A protein surface that mixes hydrophobic side chains with charged ones poses a chemical problem: a binder must cover the nonpolar patches without stranding nearby charges or backbone groups away from water. Our target, a glutaredoxin domain-containing protein from Finegoldia, presents such a surface, and the binder is a nanobody.

Target sequence: MKLKLYMSEKCPDCVDAIEILKNAGIDYEEINITDSMKNLKEFFTYRDNRKEFESIVKDNKVGVPMITDGKKIVFFEKLEDLRVFDED

Starting nanobody: EVQLVESGGGLVQPGGSLTLSCAASGFTNSDIFLAWYRQAPGKKRELVAGVDSGGSTGYMDSVKGRFTISRDNAKNSVYLQMNSLRAEDTAVYYCAAMYLGDDLYLYWGQGTLVTVSS

Numbering runs sequentially along each chain and follows no antibody scheme. Every structure and every change in binding described here is computed from predicted interfaces, and none is measured.

At the start, the binder's CDR1 residue F33 and framework residues Y37 and L47 cover the target's helical residues M37, L40 and F44. In CDR3, the backbones of L104 and L106 hydrogen-bond to those of target V62 and N60. Each mutant is compared with the parent sequence, meaning the best design so far.

The first change, G58D in CDR2, is predicted to improve binding. Glycine only grazes target M37, whereas aspartate has a side chain to rest against it, and this added contact may account for the gain. D58 enters the parent sequence.

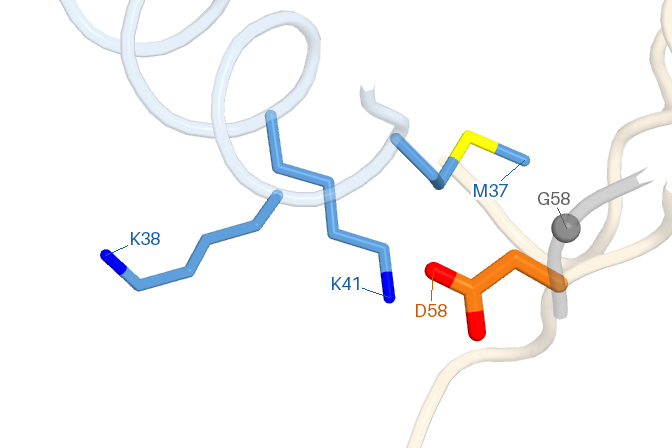
G58D beside target M37, K38 and K41, with the old residue in gray, the new side chain in orange and target residues in blue. In every panel, a dashed line is a polar contact in that particular model; the text counts only contacts that most of the models share.

With I32V/L104V/L106T, predicted affinity falls sharply. In the parent, I32 lies against target K10 and T34, L104 against target V62, and L106 against target F44 and R47. The mutant cannot be placed reliably on the target. Shortening all three side chains may remove too much packing, but no single change can be blamed.

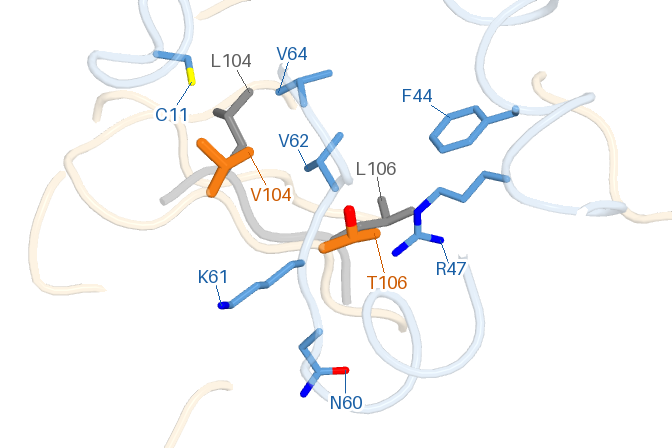
L104V and L106T near target F44, R47, N60 and V62.

S53R/Y105R makes the modelled interaction weaker. Binder position 53 has no consistent partner before or after. Y105 lies across target N60 and K61, while arginine instead bonds to the backbone of target D59. The salt bridge from binder D103 to target K61 disappears, as do binder L104's backbone bond and L47's contact with target M37. A positive charge may be a poor substitute for a ring beside lysine.

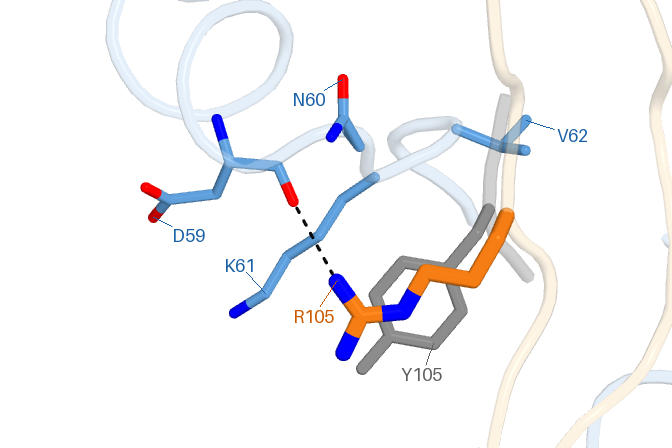
Y105R beside target D59, N60, K61 and V62.

D58I/L104V/L106H is predicted to impair binding severely. It replaces the aspartate touching target M37 and both CDR3 leucines, and no dependable complex emerges. The earlier triple mutant also alters these leucines, which suggests a sensitive stretch, although there are no new contacts to inspect.

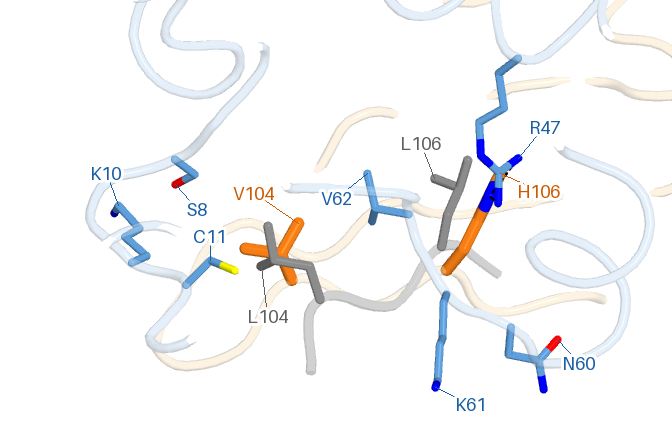
L104V and L106H near target C11, R47, N60 and V62.

For F33I/Y105R, predicted affinity falls. Binder I33 keeps phenylalanine's contact with target L40 and also reaches T34 and M37. R105 again trades packing for a bond to the backbone of target D59, and the salt bridge to target K61 is again lost. Binder I32 and Y107 also release target K10 and N60, respectively. The repetition casts suspicion on Y105R.

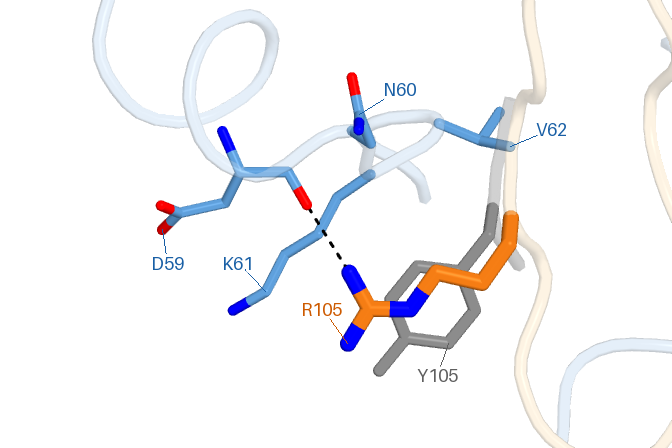
Y105R with the target segment from D59 to V62.

The modelled interaction gets much weaker with I32Y/L104W/L106W. Large aromatic groups replace aliphatic side chains that touch target K10, T34, V62, F44 and R47, and the mutant has no trustworthy docked structure. Crowding is plausible. Since shrinking the same trio also fares badly, fit may matter more than sheer size.

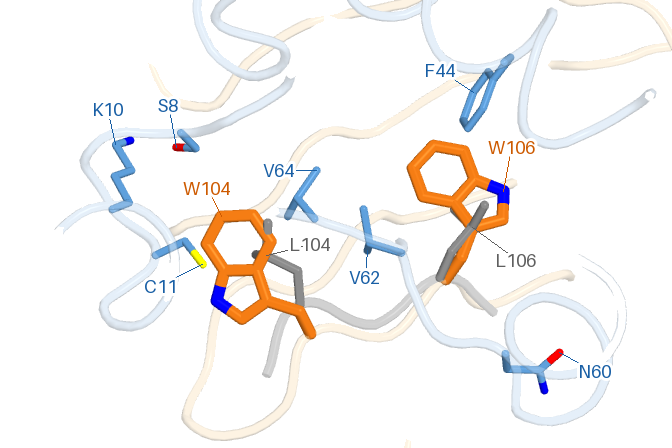
L104W and L106W among target C11, F44, N60, V62 and V64.

With D52L/L100V, predicted affinity rises. D52 has no stable contact, whereas leucine settles against target D35, plausibly a better neighbor for that acid than another acid is. The shorter V100 draws back from target K10, which loses its contact with binder I32 and forms a salt bridge with binder D31. Either change could be responsible, and both are carried forward.

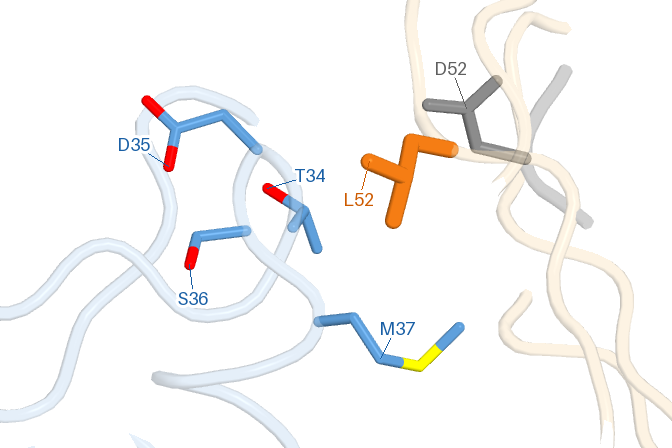
D52L beside target T34, D35, S36 and M37.

Tried on this new parent, F33I/Y105R is predicted to impair binding. Binder I33 touches target T34 in place of M37, and R105 once more abandons tyrosine's packing for the backbone of target D59. New contacts from binder Y59 to target K41 and from binder M98 to target L40 apparently do not offset the lost salt bridge to target K61 and backbone bond to target V62. Nor does relief of the like-charge approach between binder D103 and target D13.

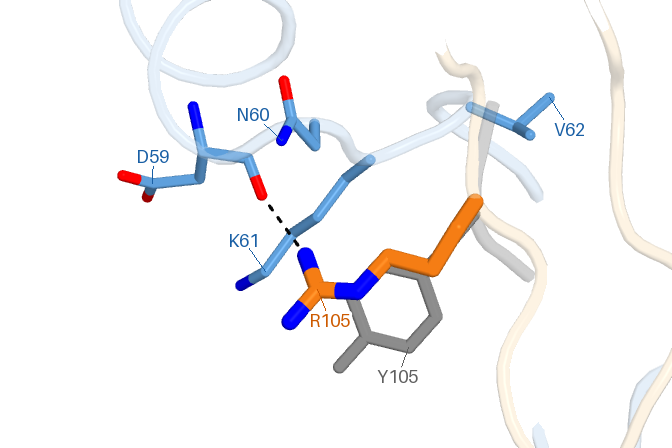
Y105R alongside target D59, N60 and K61.

F33I/M98V/L104M makes the modelled interaction stronger. Binder I33 again exchanges target M37 for T34 while holding L40. Where M98 presses on target V62, valine only brushes the surface, and M104 preserves leucine's backbone bond and its packing against target V62 and V64.

The framework gains contacts too: Y37 hydrogen-bonds to target D48, and L47 meets target F44. Meanwhile binder K44, L106 and Y107 let go of target N49, F44 and N60, respectively. Smaller side chains at 33 and 98 may let the framework seat differently, although their effects are not isolated. All three changes join the parent sequence.

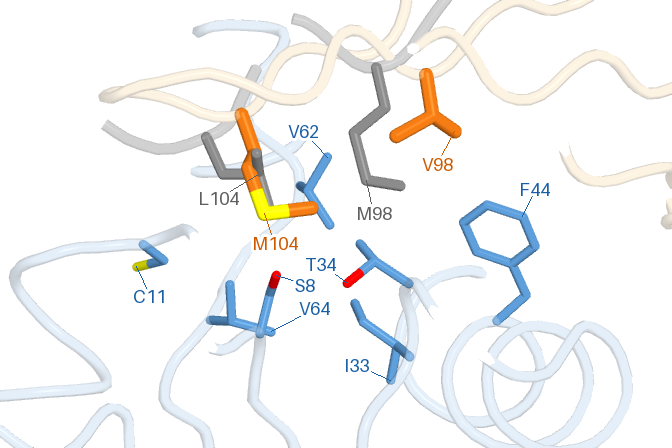
M98V and L104M near target T34, F44, V62 and V64.

G50R causes a steep fall in predicted affinity. Glycine sits just within reach of target M37, while arginine bonds to the backbone of target I33 and T34, and the whole binder shifts. Despite some new packing elsewhere, binder I33 loses target L40 and binder Y37 loses target D48. There is probably too little room for so long a side chain in the parent's arrangement.

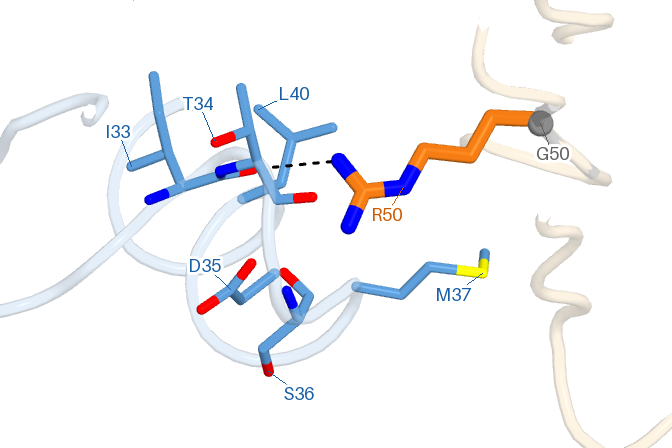
G50R near target I33, T34 and M37, with the old binder superimposed on the new pose.

V100L/D102E is predicted to impair binding greatly. Either residue at binder position 100 lies against target K10 and T34, and either acid at 102 only skims target P12. The contacts do not explain this large loss.

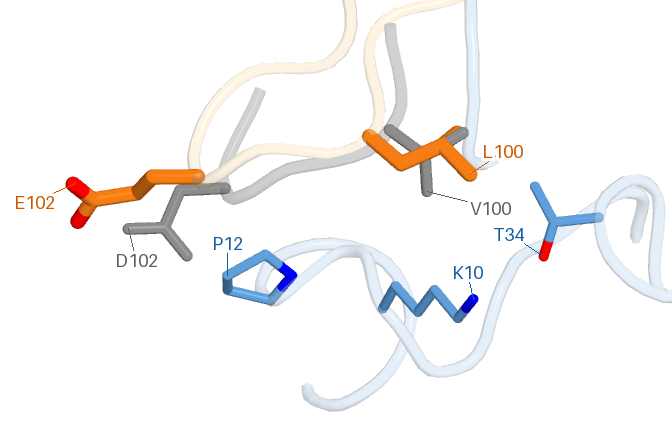
V100L and D102E with target K10, P12 and T34.

With S56N, the modelled interaction gets stronger. Serine scarcely reaches target M37, but the longer asparagine hydrogen-bonds to its backbone. As this is a lone change, the new bond is the likely cause, and N56 is retained.

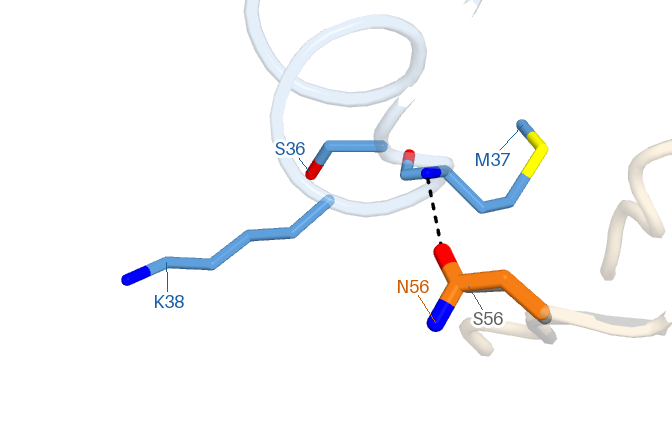
S56N beside target S36, M37 and K38.

Predicted affinity falls a long way for L52W/V100Q/L106Q. Tryptophan gives up leucine's contact with target D35 and bonds to the backbone of target T34. Q100 loses valine's packing against target K10 and T34, while Q106 keeps its backbone bond but moves from target R47 to F44. The salt bridge to target K61 returns, among other contacts, yet binder Y37 and L47 lose target D48 and F44. Both the polar replacements and the disturbed framework may contribute.

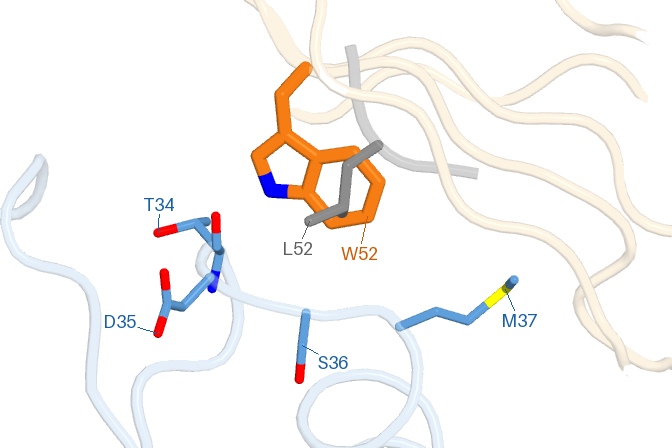
L52W beside the target segment from T34 to M37.

L52N alone makes the modelled interaction weaker. Leucine spans target D35, S36 and M37, whereas asparagine keeps only the M37 packing and bonds to the backbone of target T34 and D35. An amide must shed water to form such bonds, so they may be worth less here than leucine's nonpolar cover.

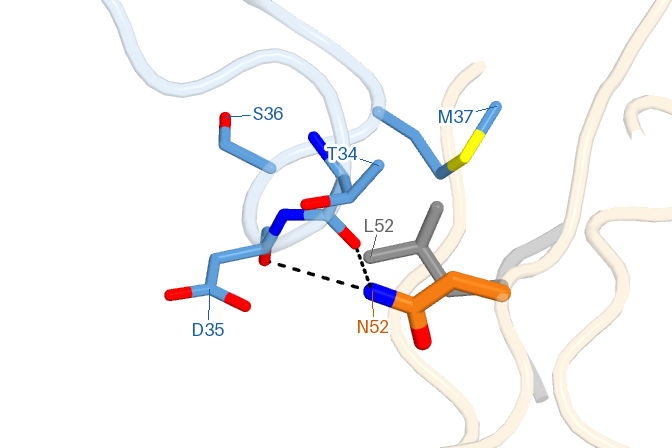
L52N with target T34, D35, S36 and M37.

L106F leaves predicted affinity essentially unchanged. Phenylalanine retains the backbone bond to target N60 and the contact with R47, and it also reaches target F44. The extra contact brings no clear benefit, so leucine stays.

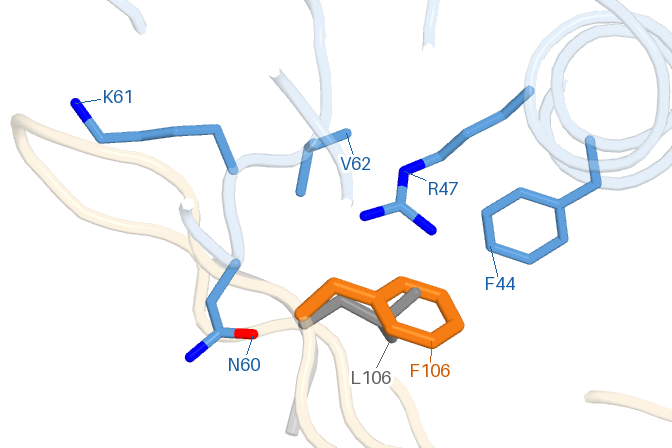
L106F near target F44, R47 and N60.

The reversion D58G is predicted to impair binding. In the current parent, D58 lies against target M37, K38 and K41 and forms a salt bridge with K41. Glycine keeps only a faint touch on target M37, and added packing by binder D31 and M104 seems not to compensate. Aspartate is thus preferred to glycine in two different backgrounds.

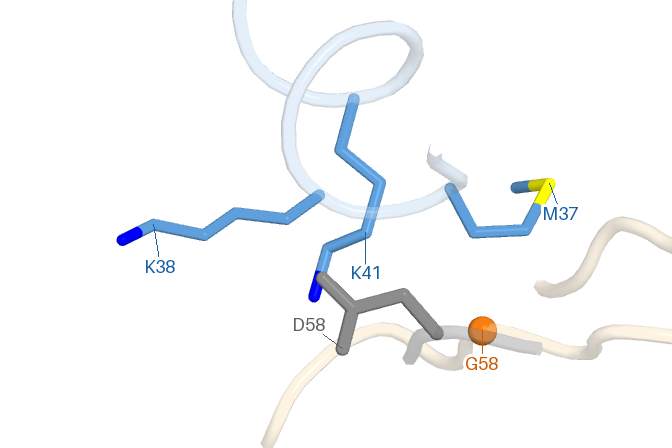
D58G beside target M37, K38 and K41.

With N29S/S53R, the modelled interaction stays about as strong as before. Neither position engages the target consistently in either form, which probably explains the indifference. The parent sequence is kept.

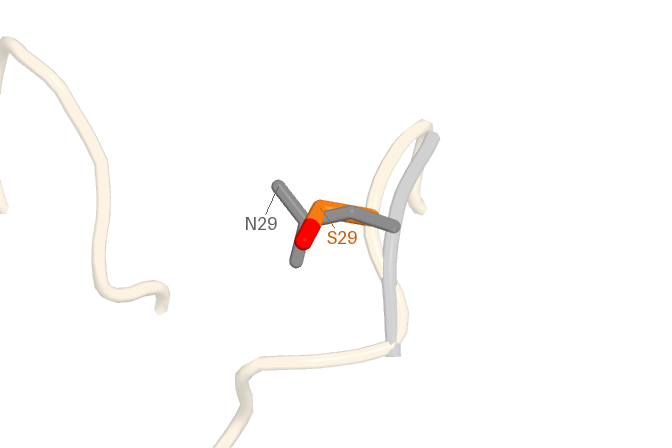
N29S, with no target residue near enough to be drawn.

For T57L/D58Y/Y105L, predicted affinity falls. Binder position 57 remains at the fringe of target M37, and L105 still rests on target K61. Y58 lies against target M37 and K41 but cannot form aspartate's salt bridge. The backbone of binder Y59 also loses its bond to that lysine, and binder L47 leaves target F44, although M104 gains some packing. Poorer pairing with target K41 is a plausible cause, but the other changes may share in the loss.

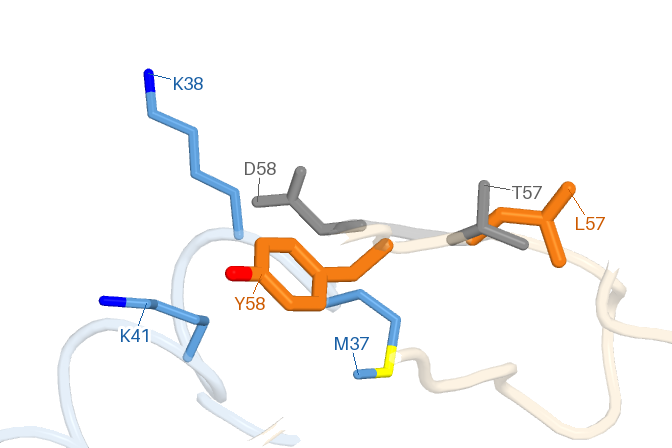
T57L and D58Y near target M37, K38 and K41.

The best design therefore carries F33I/D52L/S56N/G58D/M98V/L100V/L104M. Its predicted binding is far stronger than that of the starting nanobody, and its interface is modelled with confidence.

Final nanobody: EVQLVESGGGLVQPGGSLTLSCAASGFTNSDIILAWYRQAPGKKRELVAGVLSGGNTDYMDSVKGRFTISRDNAKNSVYLQMNSLRAEDTAVYYCAAVYVGDDMYLYWGQGTLVTVSS

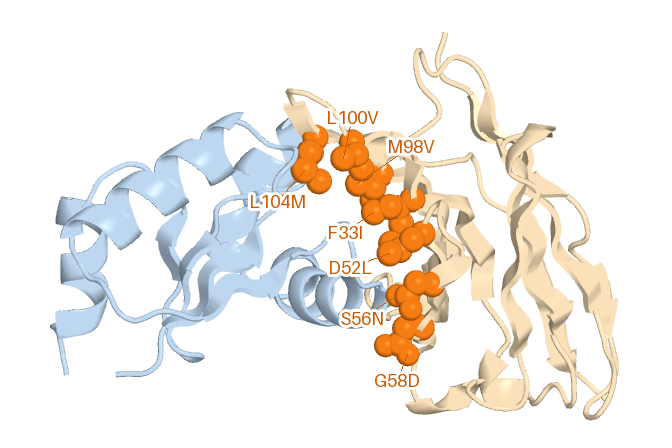
The final complex, with the target in pale blue, the binder in pale orange and side chains that differ from the start as orange spheres.

Against the target stretch from D35 to K41, the predictions favor a CDR2 of mixed chemistry: leucine at 52 for nonpolar cover, asparagine at 56 to reach the backbone of target M37, and aspartate at 58 to pair with target K41. Single changes support each choice. Binder I33, Y37 and L47 cover the adjoining surface, including target L40, F44 and D48.

In CDR3, the predictions favor backbone bonds from positions 104 and 106 to target V62 and N60, with methionine or leucine at 104, leucine or phenylalanine at 106, and tyrosine at 105 over target K61. Binder V100 and D31 engage target K10. The support for binder I33, V98, V100 and M104 comes only from combined changes.

The predictions disfavor arginine in place of binder G50, as well as every tested combination that includes R105 or replaces both 104 and 106. At this site, a new hydrogen bond appears most useful when it leaves the surrounding packing intact.